A binder for this site on the CENP-V/GFA domain-containing protein from Stappiaceae must cover nonpolar side chains scattered over strands and loops, while accommodating the charged and polar groups among them. Burying the first kind is favorable, but burying the second costs energy unless the binder supplies partners in place of water.

The target: MSFEGGCLCGQVRYVSNVAPITTVHCCCTDCRRIGGTGHATHTVVTTDAFECSGALTEYEKVADSGNRINRRFCPTCGSAIFHTRDGLEGMVVLRTSSLDDPEAVKPERVLYTGSAVSWDVIDRSIPAFEKMSRPPTRR

The starting design, a 70-residue minibinder: GRRRLSPEERRRRNLRLMRRRIAIVKRFMEEYGIEPEIEDAEAETEEELNAVASALFQQFMENPPDDDIF

Here is the predicted structure of the unmutated complex.
Amino acid sequence: MSFEGGCLCGQVRYVSNVAPITTVHCCCTDCRRIGGTGHATHTVVTTDAFECSGALTEYEKVADSGNRINRRFCPTCGSAIFHTRDGLEGMVVLRTSSLDDPEAVKPERVLYTGSAVSWDVIDRSIPAFEKMSRPPTRR
Amino acid sequence: GRRRLSPEERRRRNLRLMRRRIAIVKRFMEEYGIEPEIEDAEAETEEELNAVASALFQQFMENPPDDDIF
């Protein structure tokens, strides 16, 4: 229901007052670089349920589509905390590793497995996609 | 500290936020041309509201745009 998280050094803290929408693994190159292993894990919440305190540094990247992605991390310890982006207005994408209790969420999909590195073990119990997701079955 | 909400006040706030979460997901889906197919008219508990939001987002993920959204 309600859950909390923060950075390694503790000066960034957050709470979400409601359960997240979803959790996914992403193996794309950007997520690998920001995640510190072969992938990143993201937990999506709504902005109005999310409260965050502490100093955060921002890094903004403009994708080829023109979409802005604004990543927030702790300037003291380097912990990635969340990002916001065009196309997900009203949502905040948390770095699942920053949750106090990461066992409170369960990844539902693995995205961009086509970019995965061979030594990064991919969860075989959940749907995995070479890019975003499979096209829907016929309908 | 700040005055704490009563359990009832927290429950009411959380239910309000959960309904807004559903509305945000539906608007997001409609912006991508996906008609939300999950009915939420009778969802009243936190469990029911969470299930609706989860089902809506799963529907979206089965029909994602070509753009990278994460």

Structures and binding changes alike are computed, not measured. The binder meets the target with two helices and a C-terminal tail. Each mutant is made from, and compared with, the best design so far, called the reference. All replacements are in the binder.

## Mutant 1: F57G/F70I

F57, in helix 2, rests on the target's I21 and T22. The tail's F70 lies against target V24, V44, L111 and M132. According to the structural model, F57G/F70I greatly decreases binding. The mutant cannot be placed reliably on the target. Glycine removes a nonpolar side chain and tends to weaken helices, while isoleucine reshapes the tail's contact; either could contribute.

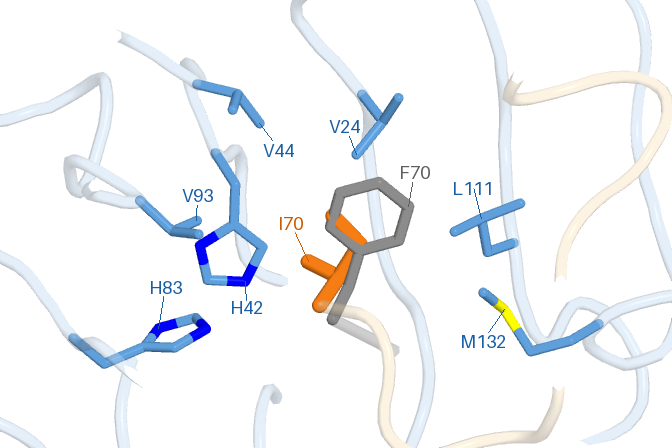
F70I near target V24, V44, L111 and M132, with the old side chain gray, the new one orange and target residues blue. Only one of the repeated predictions is pictured each time, with dashes for its possible hydrogen bonds; the text counts only contacts that most of the models share.

## Mutant 2: N14T/I24Q/E62Y

In helix 1, N14 grazes target N17 and V18, and I24 lies against target T46 and M91. E62, in helix 2, brushes target R109, R134 and P135. If N14T/I24Q/E62Y is applied, binding is predicted to go down. No dependable pose emerges. Glutamine's long, polar side chain may sit poorly beside M91, but its effect is not isolated.

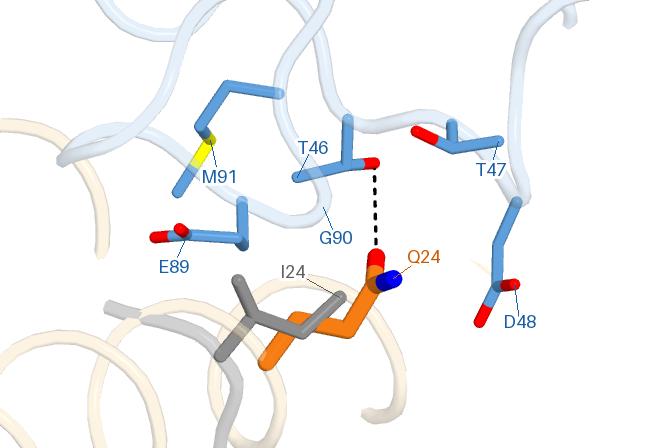
I24Q with target T46, G90 and M91.

## Mutant 3: E46W/F57N

E46, in helix 2, just reaches the target's M1, and F57 covers target I21 and T22. Introduce E46W/F57N and the prediction is a steep decline in binding. The pose is uncertain. Since E46 is peripheral, the likelier cause is the small, polar asparagine standing in for a nonpolar ring.

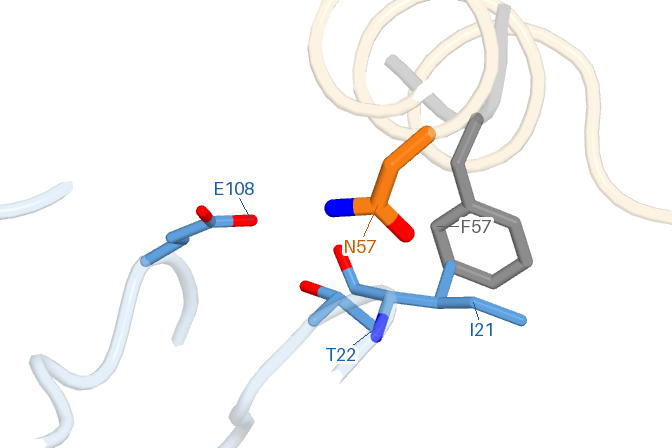
F57N near target I21 and T22, with the mutant laid onto the reference's pose.

## Mutant 4: G1S

G1, at the binder's N-terminus, has no lasting contact with the target. According to the model, G1S leaves binding essentially unaffected. Serine finds no steady partner either, as suits a position away from the interface. Binder F70 loses its contact with target V24, at no apparent cost.

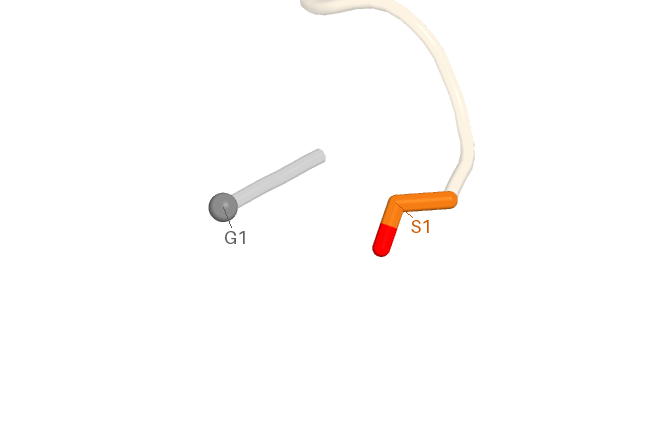
G1S, with the reference laid onto the new pose and no target residue close enough to draw.

## Mutant 5: N14F/M18I/F57Q

N14 skims target N17 and V18, M18 in helix 1 leans on V18, and F57 meets target I21 and T22. With N14F/M18I/F57Q applied, binding is expected to go down. The model settles on no trustworthy arrangement. A polar residue at 57 is again a suspect, though the helix 1 replacements may share responsibility.

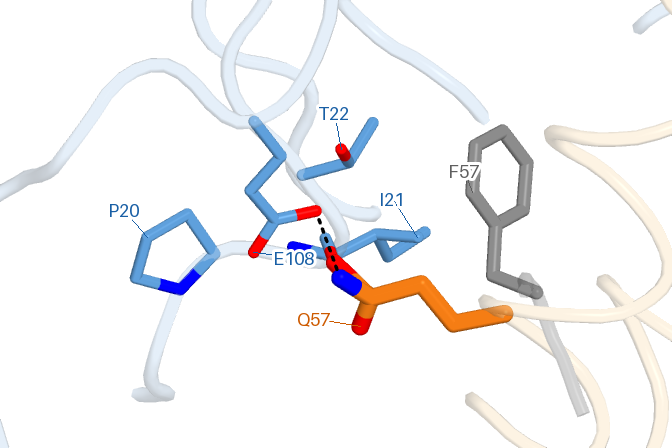
F57Q with target P20, I21 and T22.

## Mutant 6: R21Y/N50R/M61R

R21, in helix 1, hydrogen-bonds to the target backbone at A19 and P20 and lies along target I21 and T46. In helix 2, N50 grazes target A19, and M61 contacts target R109 and L111. Introduce R21Y/N50R/M61R and predicted binding falls sharply. The complex is too uncertain to inspect. Tyrosine probably cannot reproduce arginine's hydrogen bonds, and R61 would bring a positive charge near target R109.

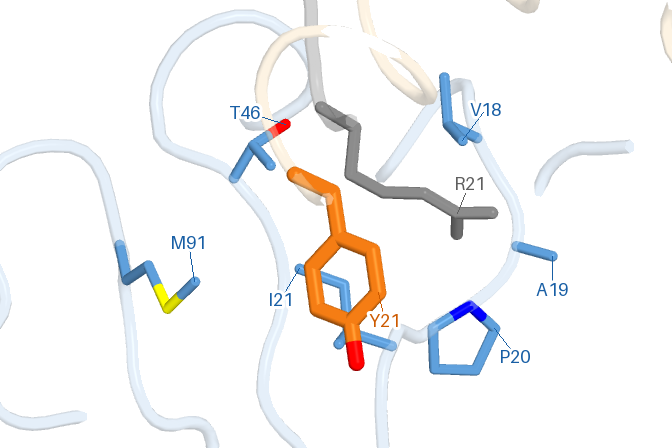
R21Y with target A19, P20, I21 and T46.

## Mutant 7: F28T/F57L/F70L

F28, in helix 1, covers target G87, L88 and M91. F57 rests on target I21 and T22, and F70 on target V24, V44, L111 and M132. According to the model, F28T/F57L/F70L leaves binding about the same, so the reference stays.

The pose shifts, with contacts both gained and lost. T28 keeps M91, and L57 meets I21, V44 and M91. L70 touches target V93 and M132, and its backbone hydrogen-bonds to target R85. Leucine apparently preserves enough nonpolar surface at 57 and 70, at least in this combination.

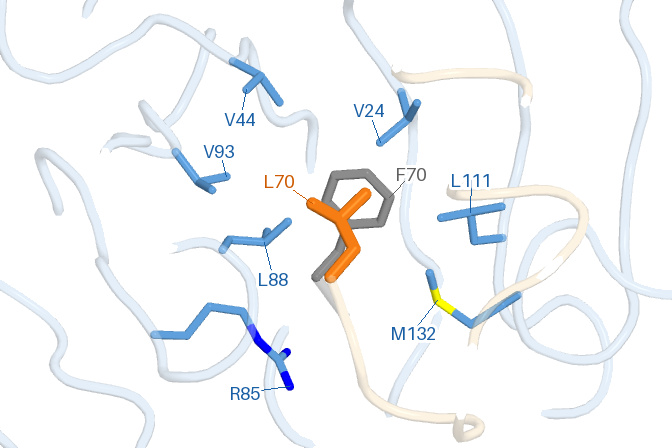
F70L with target R85, V93, L111 and M132.

## Mutant 8: P64V

P64, in the loop after helix 2, sits against target S133. If P64V is applied, predicted binding goes up substantially, and this mutant becomes the reference.

Valine itself only brushes target R134, but the pose moves. Binder N14 gains target V18, F28 gains target E89, and Y32 hydrogen-bonds to target R85, while helix 1 gives up some contacts with target N17, A49 and M91. Proline restricts the backbone, so removing it may let the tail and helices settle better together.

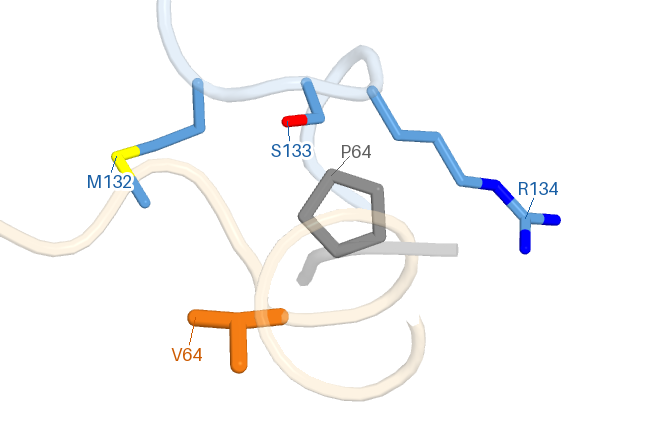
P64V with target M132, S133 and R134.

## Mutant 9: R20K/Y32E/D67G

In helix 1, R20 forms a salt bridge with target D48, and Y32 hydrogen-bonds to target R85. The tail's D67 lightly touches target S65, Y112 and M132. Introduce R20K/Y32E/D67G and the model shows no real shift in binding, so the mutant is set aside. K20 and E32 only graze their former partners, while the G67 backbone hydrogen-bonds to Y112. Losses and gains may cancel.

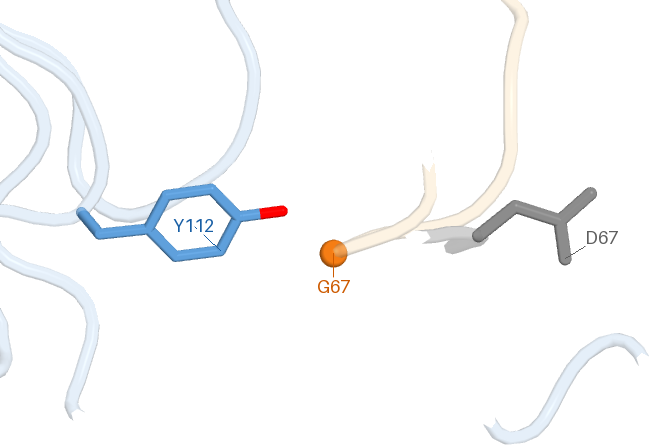
D67G beside target Y112, with the reference laid onto the new pose.

## Mutant 10: F57Q

In the current reference, F57 contacts target I21, T22, V44 and M91. According to the model, F57Q greatly decreases binding. No reliable pose remains. This replacement is made alone, so the loss belongs to position 57. Glutamine's amide is probably a poor match for this largely nonpolar patch, consistent with the declines that accompany glycine and asparagine and the tolerance of leucine.

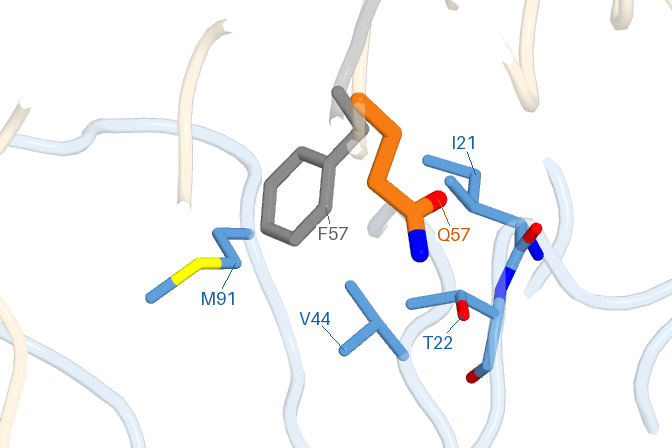
F57Q near target I21, T22, V44 and M91, with the mutant laid onto the reference's pose.

## Mutant 11: N14L

N14 now lies against target V18. If N14L is applied, binding is predicted to stay flat, and the reference is unchanged. Leucine touches the same valine and nothing new, suggesting that extra hydrophobicity earns little here.

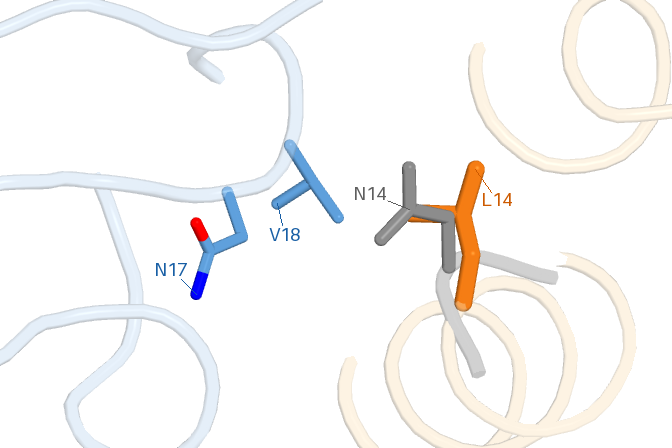
N14L with target N17 and V18.

## Mutant 12: L17H

L17, in helix 1, contacts target V18 and D48. Introduce L17H and there is no appreciable shift in computed binding, so leucine stays. Histidine keeps V18, reaches target A49 and hydrogen-bonds to D48. That bond may merely repay the cost of stripping water from the polar groups.

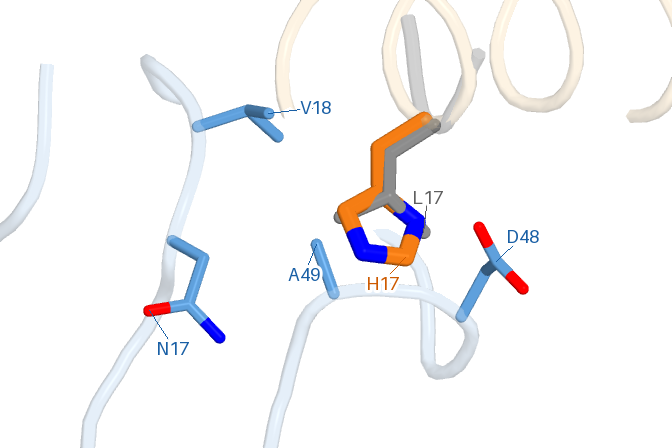
L17H with target V18, D48 and A49.

## Mutant 13: Y32W/E62P

Y32 hydrogen-bonds to target R85, and E62 rests against target S133. According to the model, Y32W/E62P decreases binding by a large margin. W32 loses the hydrogen bond and only skims target G87, and binder I69 loses target M91. P62 touches target S133, R134 and P135, but proline lacks a backbone NH and may distort helix 2. The two replacements cannot be separated.

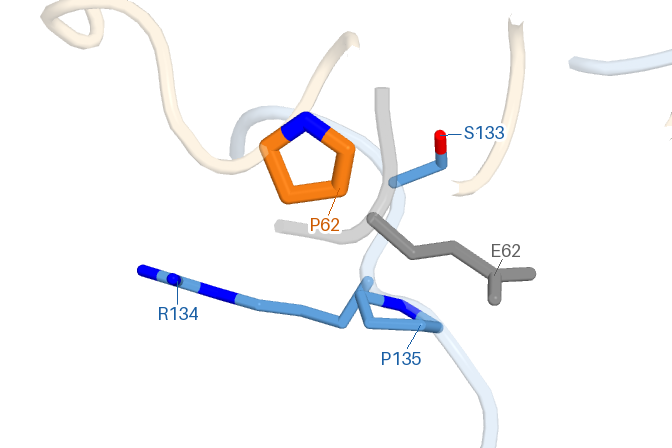
E62P with target S133, R134 and P135.

## Mutant 14: D67N/F70Y

D67 brushes target S65, Y112 and M132. F70 nestles among target V24, H42, V44, V93, L111 and M132, with a backbone hydrogen bond to target R71. If D67N/F70Y is applied, binding is expected to go down.

N67 gains a backbone hydrogen bond to Y112. Y70 keeps most of its neighbors but trades V44 for target C26, and binder N14 and E62 lose their contacts with target V18 and S133. Tyrosine's hydroxyl may be unwelcome in this mostly nonpolar pocket, although D67N could also contribute.

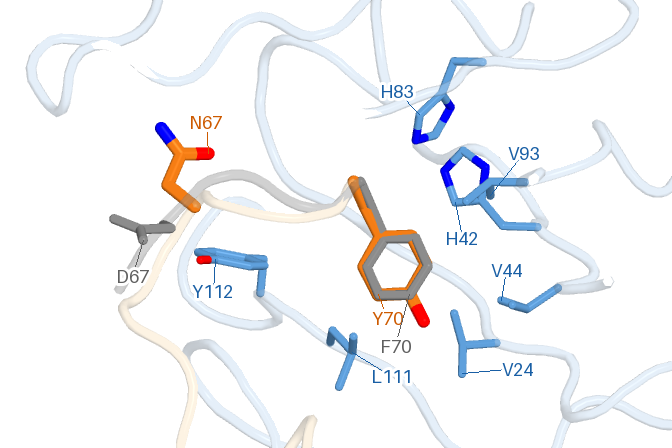
F70Y and D67N with target V24, H42, V44, L111 and Y112.

## Mutant 15: I24T/F28L

I24 contacts target T46, and F28, one helical turn along, covers target L88, E89 and M91. Introduce I24T/F28L and the prediction is an improvement in binding. This mutant becomes the reference.

T24 keeps T46 and adds target G90 and M91, while L28 retains the ring's partners. Binder R13 regains its hydrogen bond to target N17, and L17 regains target A49, though the bond from Y32 to R85 is among the contacts lost. The smaller pair may let helix 1 lie more snugly. Given threonine's fit, the earlier glutamine's drawback, if any, may be length more than polarity.

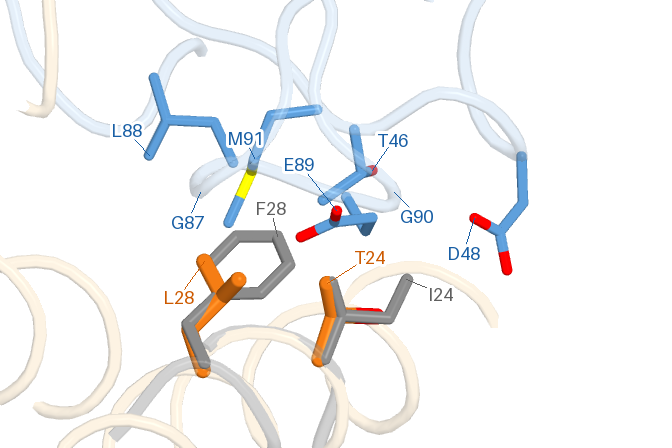
I24T and F28L with target T46, L88, E89, G90 and M91.

## Mutant 16: M18L/R20K/D67G

M18 leans on target V18, R20 forms a salt bridge with target D48, and the D67 backbone now hydrogen-bonds to target Y112. According to the model, M18L/R20K/D67G increases binding, and all three replacements are kept.

L18 and G67 preserve the old contacts, while K20 touches D48 without the salt bridge. Binder R21 gains a hydrogen bond to target T46, and N50 gains one to the backbone of target P20. These indirect gains may explain the result. R20K and D67G also appear in the neutral mutant 9, but its reference and third replacement differ, so M18L cannot take sole credit.

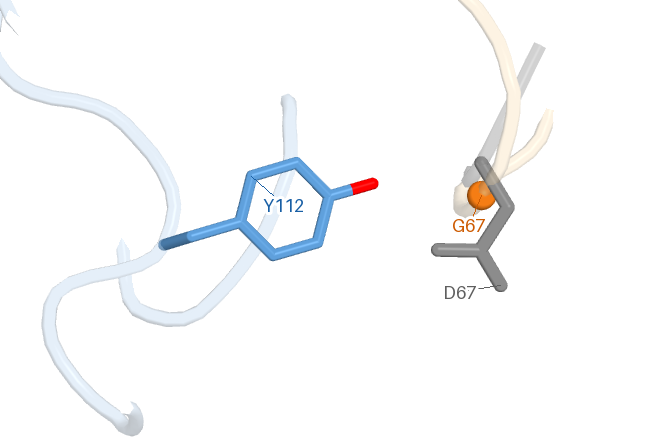
D67G beside target Y112.

## What the target asks of a binder

The best design carries M18L/R20K/I24T/F28L/P64V/D67G. It has a confidently modelled interface and is predicted to bind far better than the start.

Its sequence: GRRRLSPEERRRRNLRLLRKRIATVKRLMEEYGIEPEIEDAEAETEEELNAVASALFQQFMENVPDGDIF

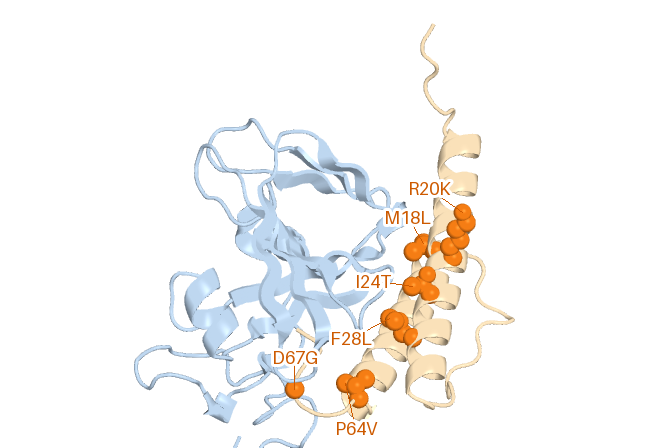
The final complex, with the target pale blue, the binder pale orange and side chains that differ from the start as orange spheres.

The predictions favor sizable nonpolar side chains at binder position 57, over target I21, T22, L88 and M91, and at 70, among target V24, V44, V93, L111 and M132. Phenylalanine serves at both, and leucine is tolerated in one combination. Along helix 1, they favor the compact pair T24 and L28 against target T46, G90, L88 and M91, and the best design retains R21 for hydrogen bonds to target A19 and T46. Binder positions 14 and 17 are more permissive. After helix 2, valine is strongly preferred to proline at 64, and the tail's backbone hydrogen-bonds to target R85 and Y112.

The clearest thing to avoid is glutamine at 57, and probably glycine or asparagine there too. Proline at 62, tyrosine at 21 or 70, glutamine at 24 and arginine at 61 are suspect, though each appears only alongside other replacements. Overall, the predictions favor keeping the nonpolar anchors and adjusting the residues that govern how the binder sits around them.